The nanobody binding site on this target poses a mixed chemical problem. One face is a helix carrying acidic Glu100 and Asp96 alongside greasy Leu97. Close by, the large aromatic side chain of Trp115 sits in a loop, and strand and loop residues such as Val47 and Pro49 line another edge. A binder must therefore answer negative charge, bury an aromatic ring and fit a nonpolar edge all at once.

The target is a YlxR family protein from an unclassified Schaalia species.

Target sequence: MPHSQRSELPAPSRDETQMRTCVGCGTRARRDSLIRLVLVPPGVLQVDPDRQRPGRGTWVHADAVCISRARQRRGFQRSLRMAPIIEDSVWDQLGDLAQEATHDASTNRVMEAGWKPMGTR

Starting nanobody sequence: QVQLQESGGGVVGPGGSLRLACAFSGRTSDILRLAWFRQTPGEERDFVAAINLYLGTTSYGDFVEGRFTITRDNAKNTVNLQMNFLKPEDTADYYCAASVFGSKRGRVNYWGQGTQVTVSS

In silico complex, binder last:
Amino acid sequence: MPHSQRSELPAPSRDETQMRTCVGCGTRARRDSLIRLVLVPPGVLQVDPDRQRPGRGTWVHADAVCISRARQRRGFQRSLRMAPIIEDSVWDQLGDLAQEATHDASTNRVMEAGWKPMGTR
Amino acid sequence: QVQLQESGGGVVGPGGSLRLACAFSGRTSDILRLAWFRQTPGEERDFVAAINLYLGTTSYGDFVEGRFTITRDNAKNTVNLQMNFLKPEDTADYYCAASVFGSKRGRVNYWGQGTQVTVSS
Repeated sequence: MPHSQRSELPAPSRDETQMRTCVGCGTRARRDSLIRLVLVPPGVLQVDPDRQRPGRGTWVHADAVCISRARQRRGFQRSLRMAPIIEDSVWDQLGDLAQEATHDASTNRVMEAGWKPMGTR
Repeated sequence: QVQLQESGGGVVGPGGSLRLACAFSGRTSDILRLAWFRQTPGEERDFVAAINLYLGTTSYGDFVEGRFTITRDNAKNTVNLQMNFLKPEDTADYYCAASVFGSKRGRVNYWGQGTQVTVSS
């Protein structure tokens, strides 16, 4: 029986390495479906758009309920096991992203006034 | 605060392909969405494609679906527009556009200088 080397087996699944827990609802989801926040010196929490900035990360759905729960139940603090500085602008950004997710799901043709295709198209 | 620089424009024959790039710099953490628009002389700018930098969601103008793909380069502050099956009617100046957090929905806050795409029959 030929030796089964790694190239003959499917590459290890990246699904488990791609999973993270939402601090709002507590469910596991793919990291590309979650917002990453990263702890940066001197202990400030920032939204991380490409999900790759170095630092300890924490994750939440772009969903108003999940974000509200994370705020009310100190989900980021529990996930990071410390109390980061979370500026009001971070909560505003999360709110904007939750609205974007809701708006995109309801209609793609009405993005913004400057983004709308010409009316006869 | 935010600078956008397009590249990749040029001359191709019908059915050809081009890949446009938009490099963004400055306060890049402010950027919520990047988009491509195009303009022919004497007309308003037409929406081509957009990507949300945090959610990864994309949208396209009706005339573009299936031929163009907008992607973010995770390694760089760059968004690309892969343009396939180009037609003479795709000839236009292509502009990168950015919308930022906290701005009115539908507003383009920054424009690039444009890159010319010419599809000659």

Residues are numbered sequentially along each chain, not by an antibody scheme. In the starting design, Arg33 in CDR1 paired with target Glu100, while Tyr54 and Leu55 in CDR2 covered Leu97 and its surroundings. In CDR3, Phe101 packed against the helix, Arg105 also paired with Glu100, and Val108 lay against Trp115. Every structure and every effect on binding described here is a reasonable guess from a prediction model, not a measurement.

## Arg33Lys

This CDR1 mutation, facing target Glu100, ranked higher than the starting design and became the running best. Arg33 had both packed against Glu100 and formed a salt bridge with it; Lys33 kept the salt bridge but not the packing. Both side chains are long and positively charged, so either suits an acidic partner. The listed contacts do not explain why lysine came out ahead.

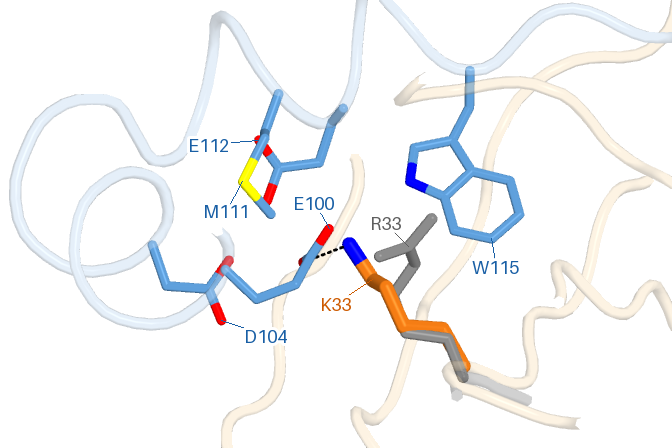
Arg33Lys, with the old side chain in gray, the new one in orange and target residues, including Glu100 and Trp115, in blue. Dashes in these pictures mark polar contacts in a single prediction; a bond that most other predictions lack is treated as absent in the text.

## Ser59His

At the end of CDR2, this mutation outperformed the running best in silico and was carried forward with Lys33. Ser59 had packed against target Asn108, whereas His59 formed a hydrogen bond with Asp104. Histidine is larger than serine and still polar, so it probably gained by reaching an acidic partner that the shorter side chain did not engage.

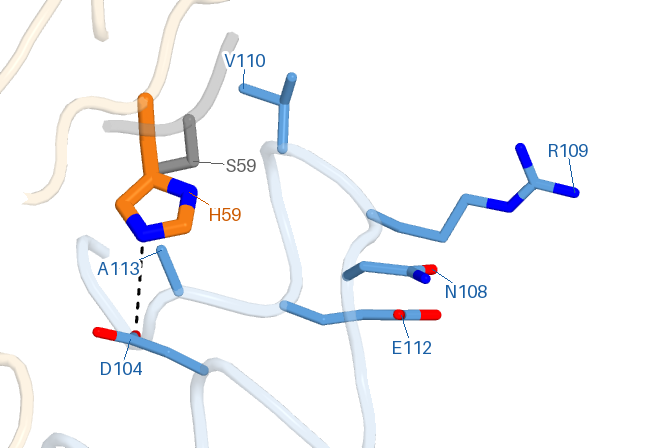
Ser59His near target residues Asp104, Asn108 and Glu112.

## Lys104Arg/Gly106Leu

This double mutant in CDR3 ranked far lower than the running best, which stayed as it was. Residue 104 had no steady target contact as either lysine or arginine. Gly106 had made only light contact with target Gly114 and Lys116; Leu106 packed against Val110, Gly114 and Trp115, and its backbone bonded to that of Trp115. Yet the whole pose shifted, and Arg105 lost its salt bridge with Glu100. That lost charge pairing may have outweighed the new nonpolar contact, though this mutant alone cannot divide the blame between its two mutations.

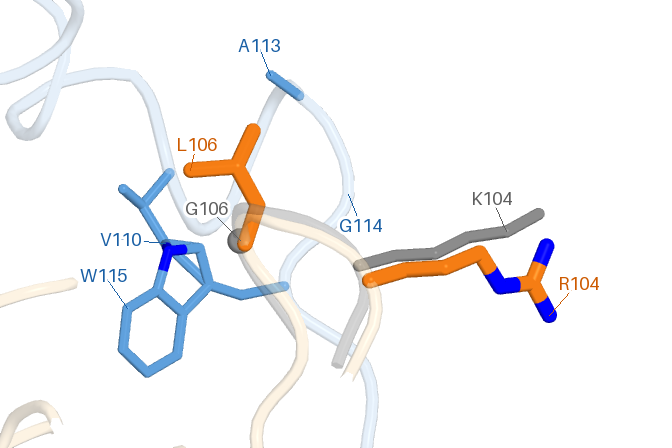
Lys104Arg/Gly106Leu near target residues Val110, Gly114 and Trp115.

## Gly106Arg

With arginine at the same CDR3 glycine, predicted affinity fell, and the mutation was dropped. Arg106 formed a salt bridge with target Glu112 and packed against Val110 and Met111, so it did find partners. The pose moved, however: Lys33 no longer packed against Glu100 or Trp115, and Ala35 also came away from Trp115. The likely reason is that the bulk of arginine displaced established contacts that its new charge pair did not repay.

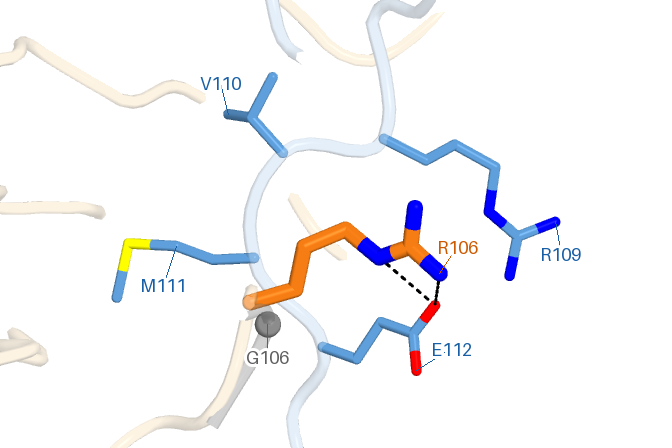
Gly106Arg near target residues Val110, Met111 and Glu112.

## Asn52Lys/Gly106Leu

This mutant joined a CDR2 mutation to the leucine already seen in CDR3, and it ranked far below the running best. Before the change, Asn52 had only grazed target Leu97 and Glu100, and Gly106 had lightly met Gly114 and Lys116. The model could not place the mutant reliably, so there are no new contacts to interpret, nor any way to say which mutation did the damage. Neither was kept.

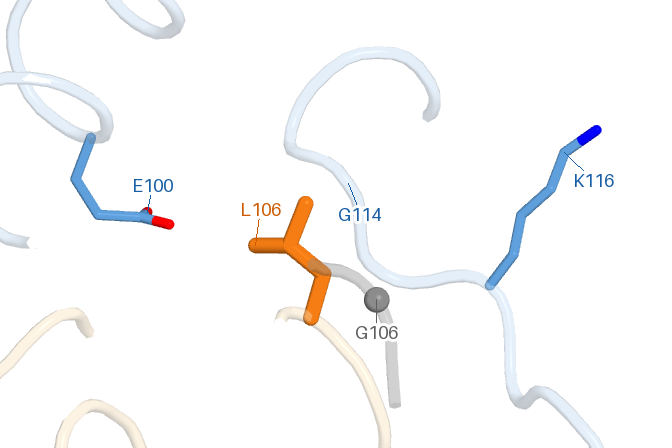
Asn52Lys/Gly106Leu, showing position 106 near target residues Glu100, Gly114 and Lys116.

## Asn52Lys/His59Ile

Here both mutations fell in CDR2, and the mutant underperformed the running best in silico by a wide margin. Asn52 had been a marginal contact, while His59 had held its hydrogen bond to target Asp104. Isoleucine cannot make that side-chain bond, which may have contributed. Once again, though, the predicted placement was too uncertain to read, and the effects of the two mutations cannot be separated. The running best was unchanged.

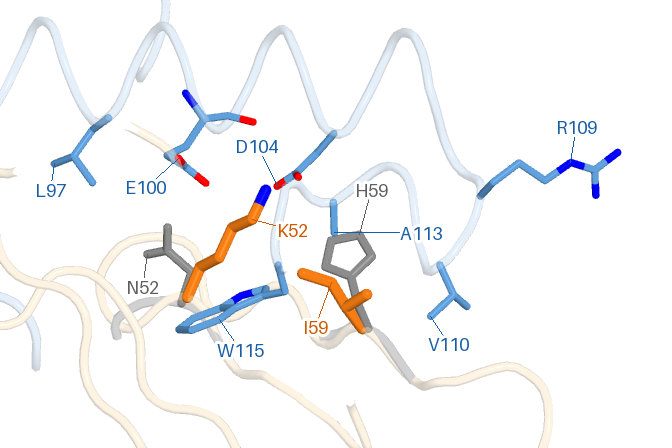
Asn52Lys/His59Ile near target residues Glu100, Asp104 and Val110.

## Arg105Val

Predicted affinity fell sharply with this CDR3 mutation, and Arg105 was retained. The arginine had been busy: it formed a salt bridge with target Glu100, packed against and hydrogen-bonded to His103, and reached the backbone of Ala113. Val105 only packed against Gln99 and His103. The pose shifted, and Lys33 now paired with Asp104. The probable cause is that valine, short and uncharged, cannot replace arginine's polar contacts.

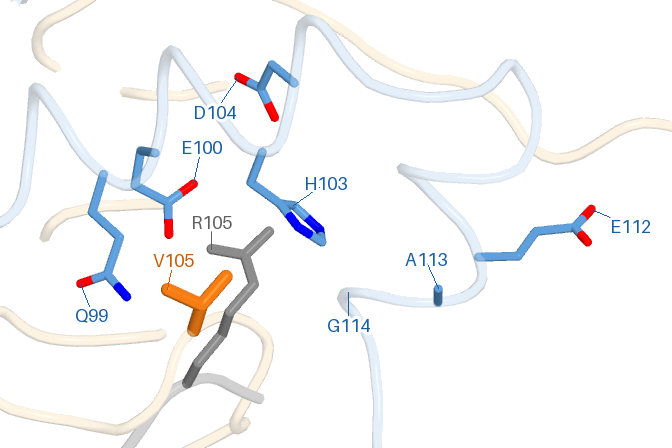
Arg105Val near target residues Gln99, Glu100 and His103.

## Gly106Leu

Tested by itself, this CDR3 mutation still ranked far below the running best, so glycine stayed. Leu106 packed against target Val110 and Gly114, and its backbone bonded to that of Gly114. These are more contacts than glycine made, but the pose shifted to accommodate them. Glycine has no side chain, and the space around it may suit that smallness better than added bulk.

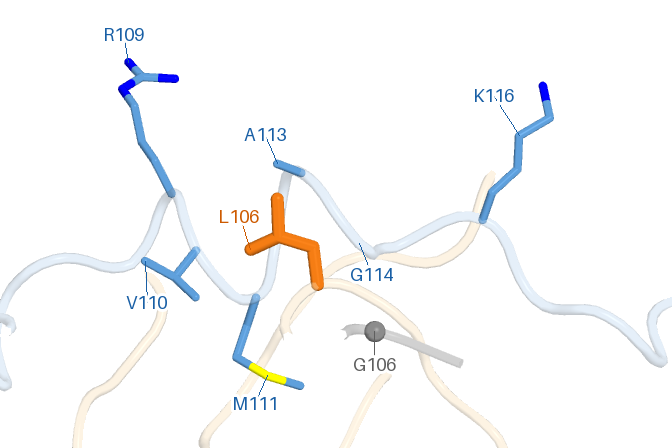
Gly106Leu near target residues Val110, Gly114 and Lys116.

## His59Ile/Gly106Leu

This mutant paired a CDR2 mutation with the CDR3 leucine and also ranked far lower than the running best. Ile59 gave up the hydrogen bond to target Asp104 and packed against Met111 instead. Leu106 packed against Met111, Gly114 and Trp115. Since Gly106Leu alone had already been strongly unfavorable, it could account for much of the fall; what Ile59 added is unclear. Both mutations were discarded.

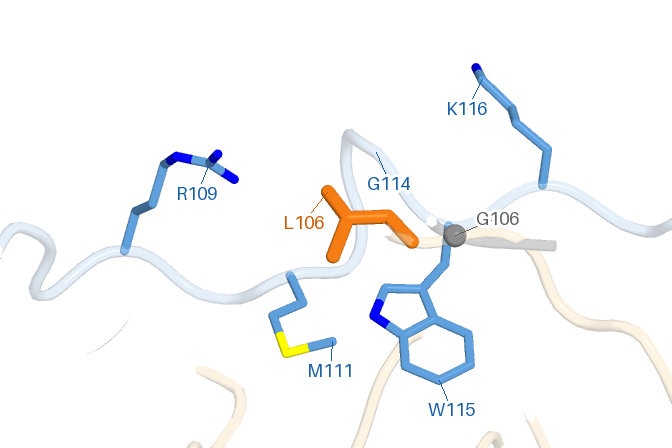
His59Ile/Gly106Leu near target residues Met111, Gly114 and Trp115.

## His59Ile

Taken alone, this CDR2 mutation lowered predicted affinity, though not as drastically as the pairs containing it that had come before. His59 had hydrogen-bonded to target Asp104; Ile59 merely brushed against it. A nonpolar side chain is a poor partner for an acid, which probably explains the loss. The running best kept histidine.

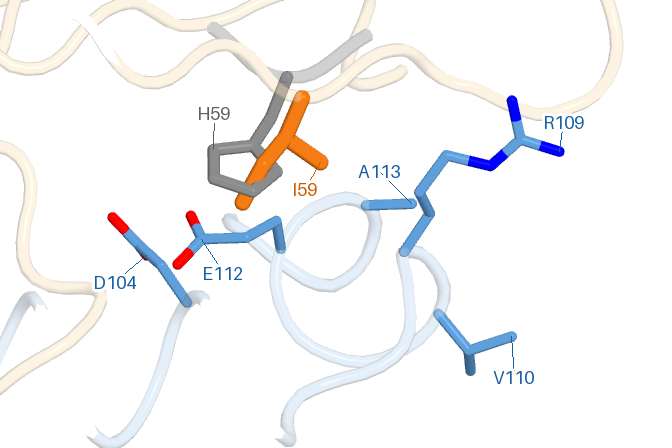
His59Ile near target residues Asp104, Val110 and Glu112.

## Leu55Phe

At the tip of CDR2, this mutation ranked far below the running best and was not kept. Leu55 had packed against target Leu97, Glu100 and Ala101; Phe55 kept Leu97 and Ala101 and added Ala62. As the pose shifted, neighboring Tyr54 gained contacts with Ile35 and the backbones of Arg36 and Asp48. Against those gains, His59 lost its hydrogen bond to Asp104 and Arg105 its salt bridge with Glu100. The larger ring may have cost more polar contact than it repaid.

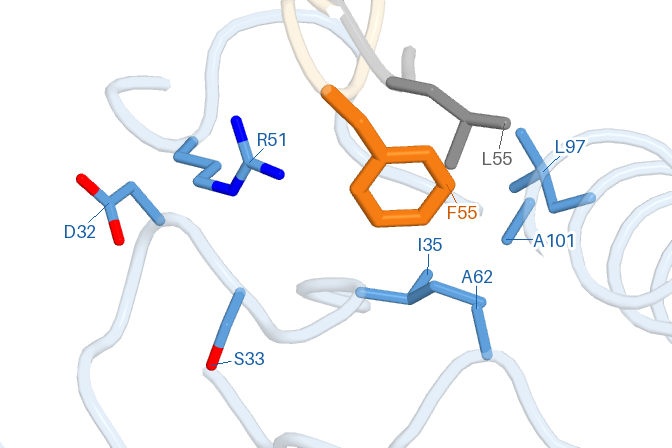
Leu55Phe near target residues Ala62, Leu97 and Ala101.

## His59Ile/Lys104Arg

This mutant, with one mutation in CDR2 and one in CDR3, ranked lower than the running best, which stood. Ile59 exchanged the hydrogen bond with target Asp104 for packing against Glu112 and Ala113, and framework Phe47 gained contact with Ala113. Residue 104 again had no steady target contact. The result resembles that of His59Ile alone, so the lost polar contact is a plausible cause.

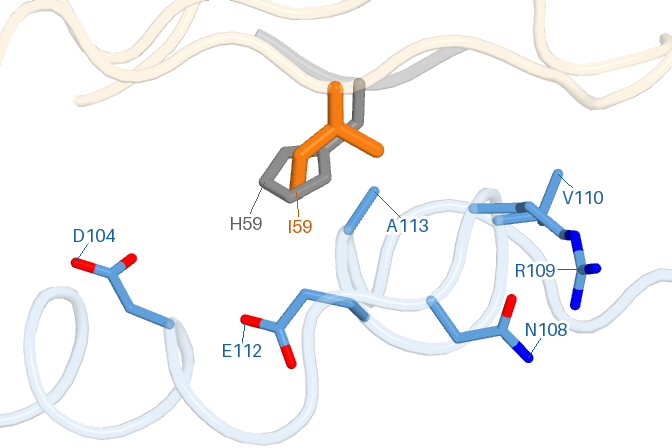
His59Ile/Lys104Arg, showing position 59 near target residues Asp104, Glu112 and Ala113.

## Asn52Lys/Leu55Phe

Both mutations lie in CDR2, and together they outperformed the running best in silico; both were carried forward. Lys52 formed a salt bridge with target Glu100, and its side chain hydrogen-bonded to the backbones of Glu100 and Glu112. In a shifted pose, Phe55 packed against Ser33, Leu34, Ile35 and Ala62.

There were costs: Tyr54 left Val47, Thr57 lost a hydrogen bond to Asp104, and Arg105 lost its salt bridge with Glu100. Lys52's positive charge may have made up for that last loss. Phe55 without Lys52 had ranked far lower, so its benefit here appears to depend on the pairing. Asn52Lys was not tested alone.

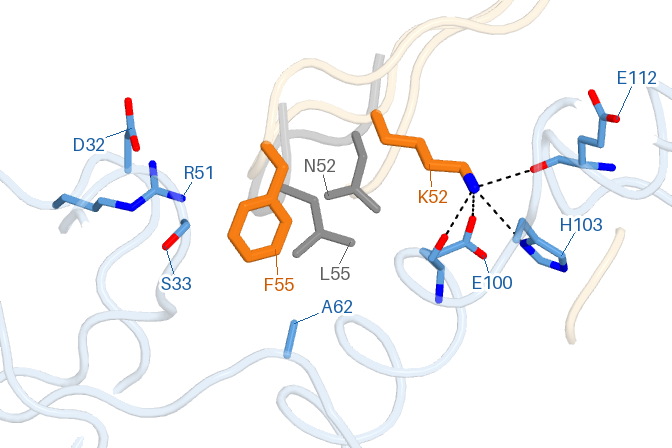
Asn52Lys/Leu55Phe near target residues Ser33, Ala62, Glu100 and Glu112.

## Tyr54Val/Gly106Met

This mutant changed CDR2 and CDR3 together, and predicted affinity fell steeply. Tyr54 had been a hub, packing against target Ile35, Pro49, Arg51 and Leu97 while its side chain bonded to the backbones of Arg36 and Asp48. Gly106 had made only light contacts. No trustworthy placement emerged for the mutant, so the contacts cannot apportion the loss. The running best was retained.

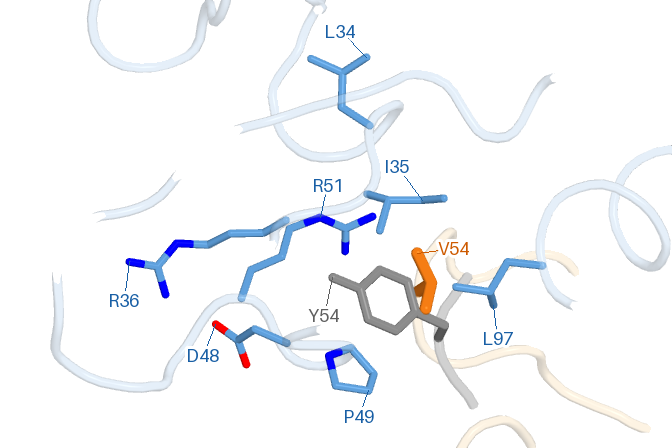
Tyr54Val/Gly106Met, showing position 54 near target residues Ile35, Pro49 and Leu97.

## Ser99Ile

This CDR3 mutation, beside target Trp115, ranked lower than the running best and was left out. Ser99 had both packed against Trp115 and hydrogen-bonded to it; Ile99 retained only the packing. The pose also shifted, costing Lys33 its hydrogen bonds to the backbones of Ala113 and Gly114. Losing serine's polar group is one likely contributor.

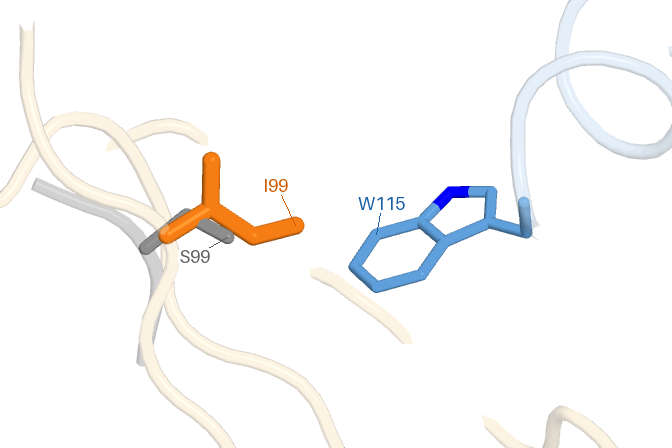
Ser99Ile beside target residue Trp115.

## Tyr54Val

On its own, this CDR2 mutation underperformed the running best in silico by a large margin, so tyrosine remained. Val54 still packed against target Pro49 and Leu97, and its backbone still bonded to Arg51. Missing were the packing against Ile35 and the side-chain hydrogen bonds to the backbones of Arg36 and Asp48. Valine is smaller and has no hydroxyl, which probably accounts for much of the drop.

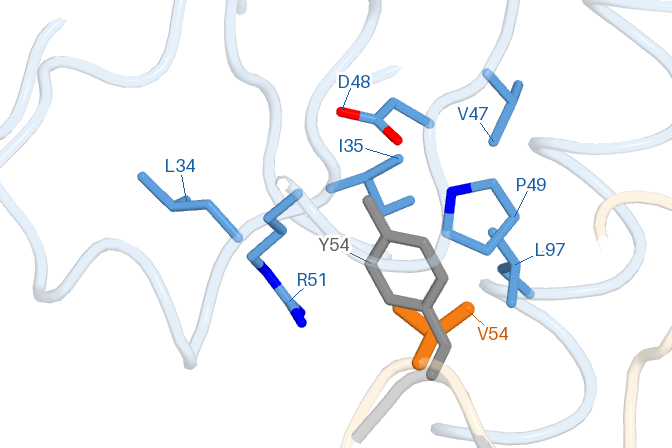
Tyr54Val near target residues Ile35, Asp48, Pro49 and Leu97.

## Tyr54Ile/Gly106Arg

This mutant combined changes in CDR2 and CDR3, and it ranked far below the running best. Isoleucine, like valine, lacks the ring and hydroxyl that tyrosine had used against the target's edge, and arginine again put bulk where glycine had been. The model gave no dependable placement, so the cause cannot be assigned. Neither mutation was adopted.

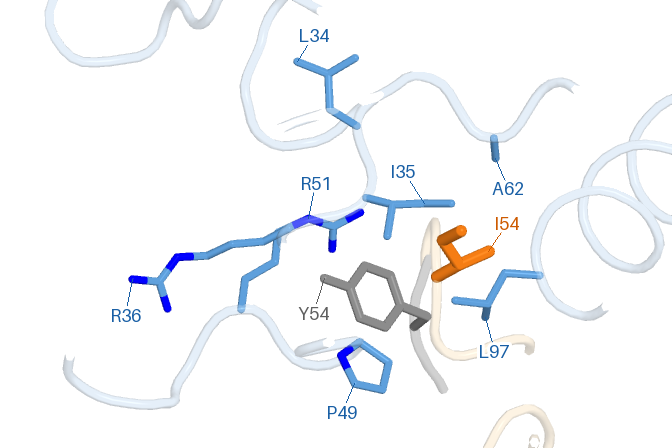
Tyr54Ile/Gly106Arg, showing position 54 near target residues Ile35, Pro49 and Leu97.

## The final design

The overall best was the Asn52Lys/Leu55Phe mutant, which also carried Arg33Lys and Ser59His. It ranked far above the starting design, and its interface was predicted with confidence.

Final nanobody sequence: QVQLQESGGGVVGPGGSLRLACAFSGRTSDILKLAWFRQTPGEERDFVAAIKLYFGTTHYGDFVEGRFTITRDNAKNTVNLQMNFLKPEDTADYYCAASVFGSKRGRVNYWGQGTQVTVSS

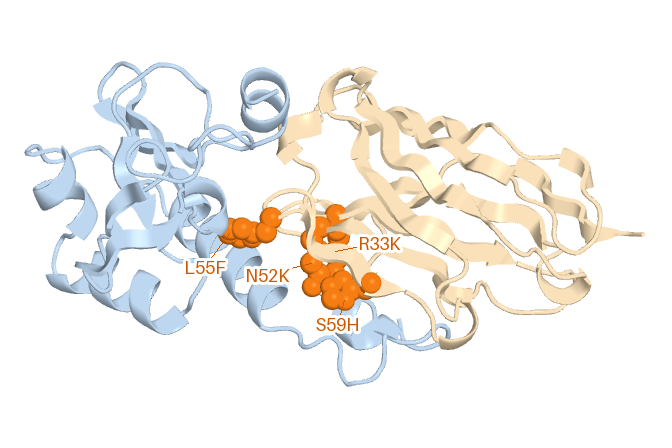
The whole final complex, with the target in pale blue, the nanobody in pale orange and the side chains that differ from the start as orange spheres.

## What this target wants from a binder

The predictions favor positive charge facing Glu100. Lys33 and Lys52 both pair with it in the final model, although Lys52 was only ever tested alongside other mutations. Arg105 no longer makes that salt bridge but still contacts His103 and Gln99; replacing it with valine was strongly unfavorable in an earlier background.

Position 54 favors tyrosine, which offers both an aromatic surface and a polar group to the edge formed by Ile35, Arg36, Asp48 and Pro49. Position 55 can take phenylalanine, but the support for it comes only from its pairing with Lys52. Position 59 favors polar histidine over serine or isoleucine. In the final model its side chain bonds to the backbone of Glu112 instead of to Asp104.

Around Trp115, the predictions favor small Ser99, which adds a hydrogen bond to its packing. Ala35, Phe47, Ala50 and Val108 also pack there, and Phe101 covers Leu97, but none of these was varied.

The clearest thing to avoid is a side chain at position 106: leucine and arginine each ranked lower alone, and methionine did so alongside Tyr54Val. Extra contacts there did not compensate for disturbing the pose.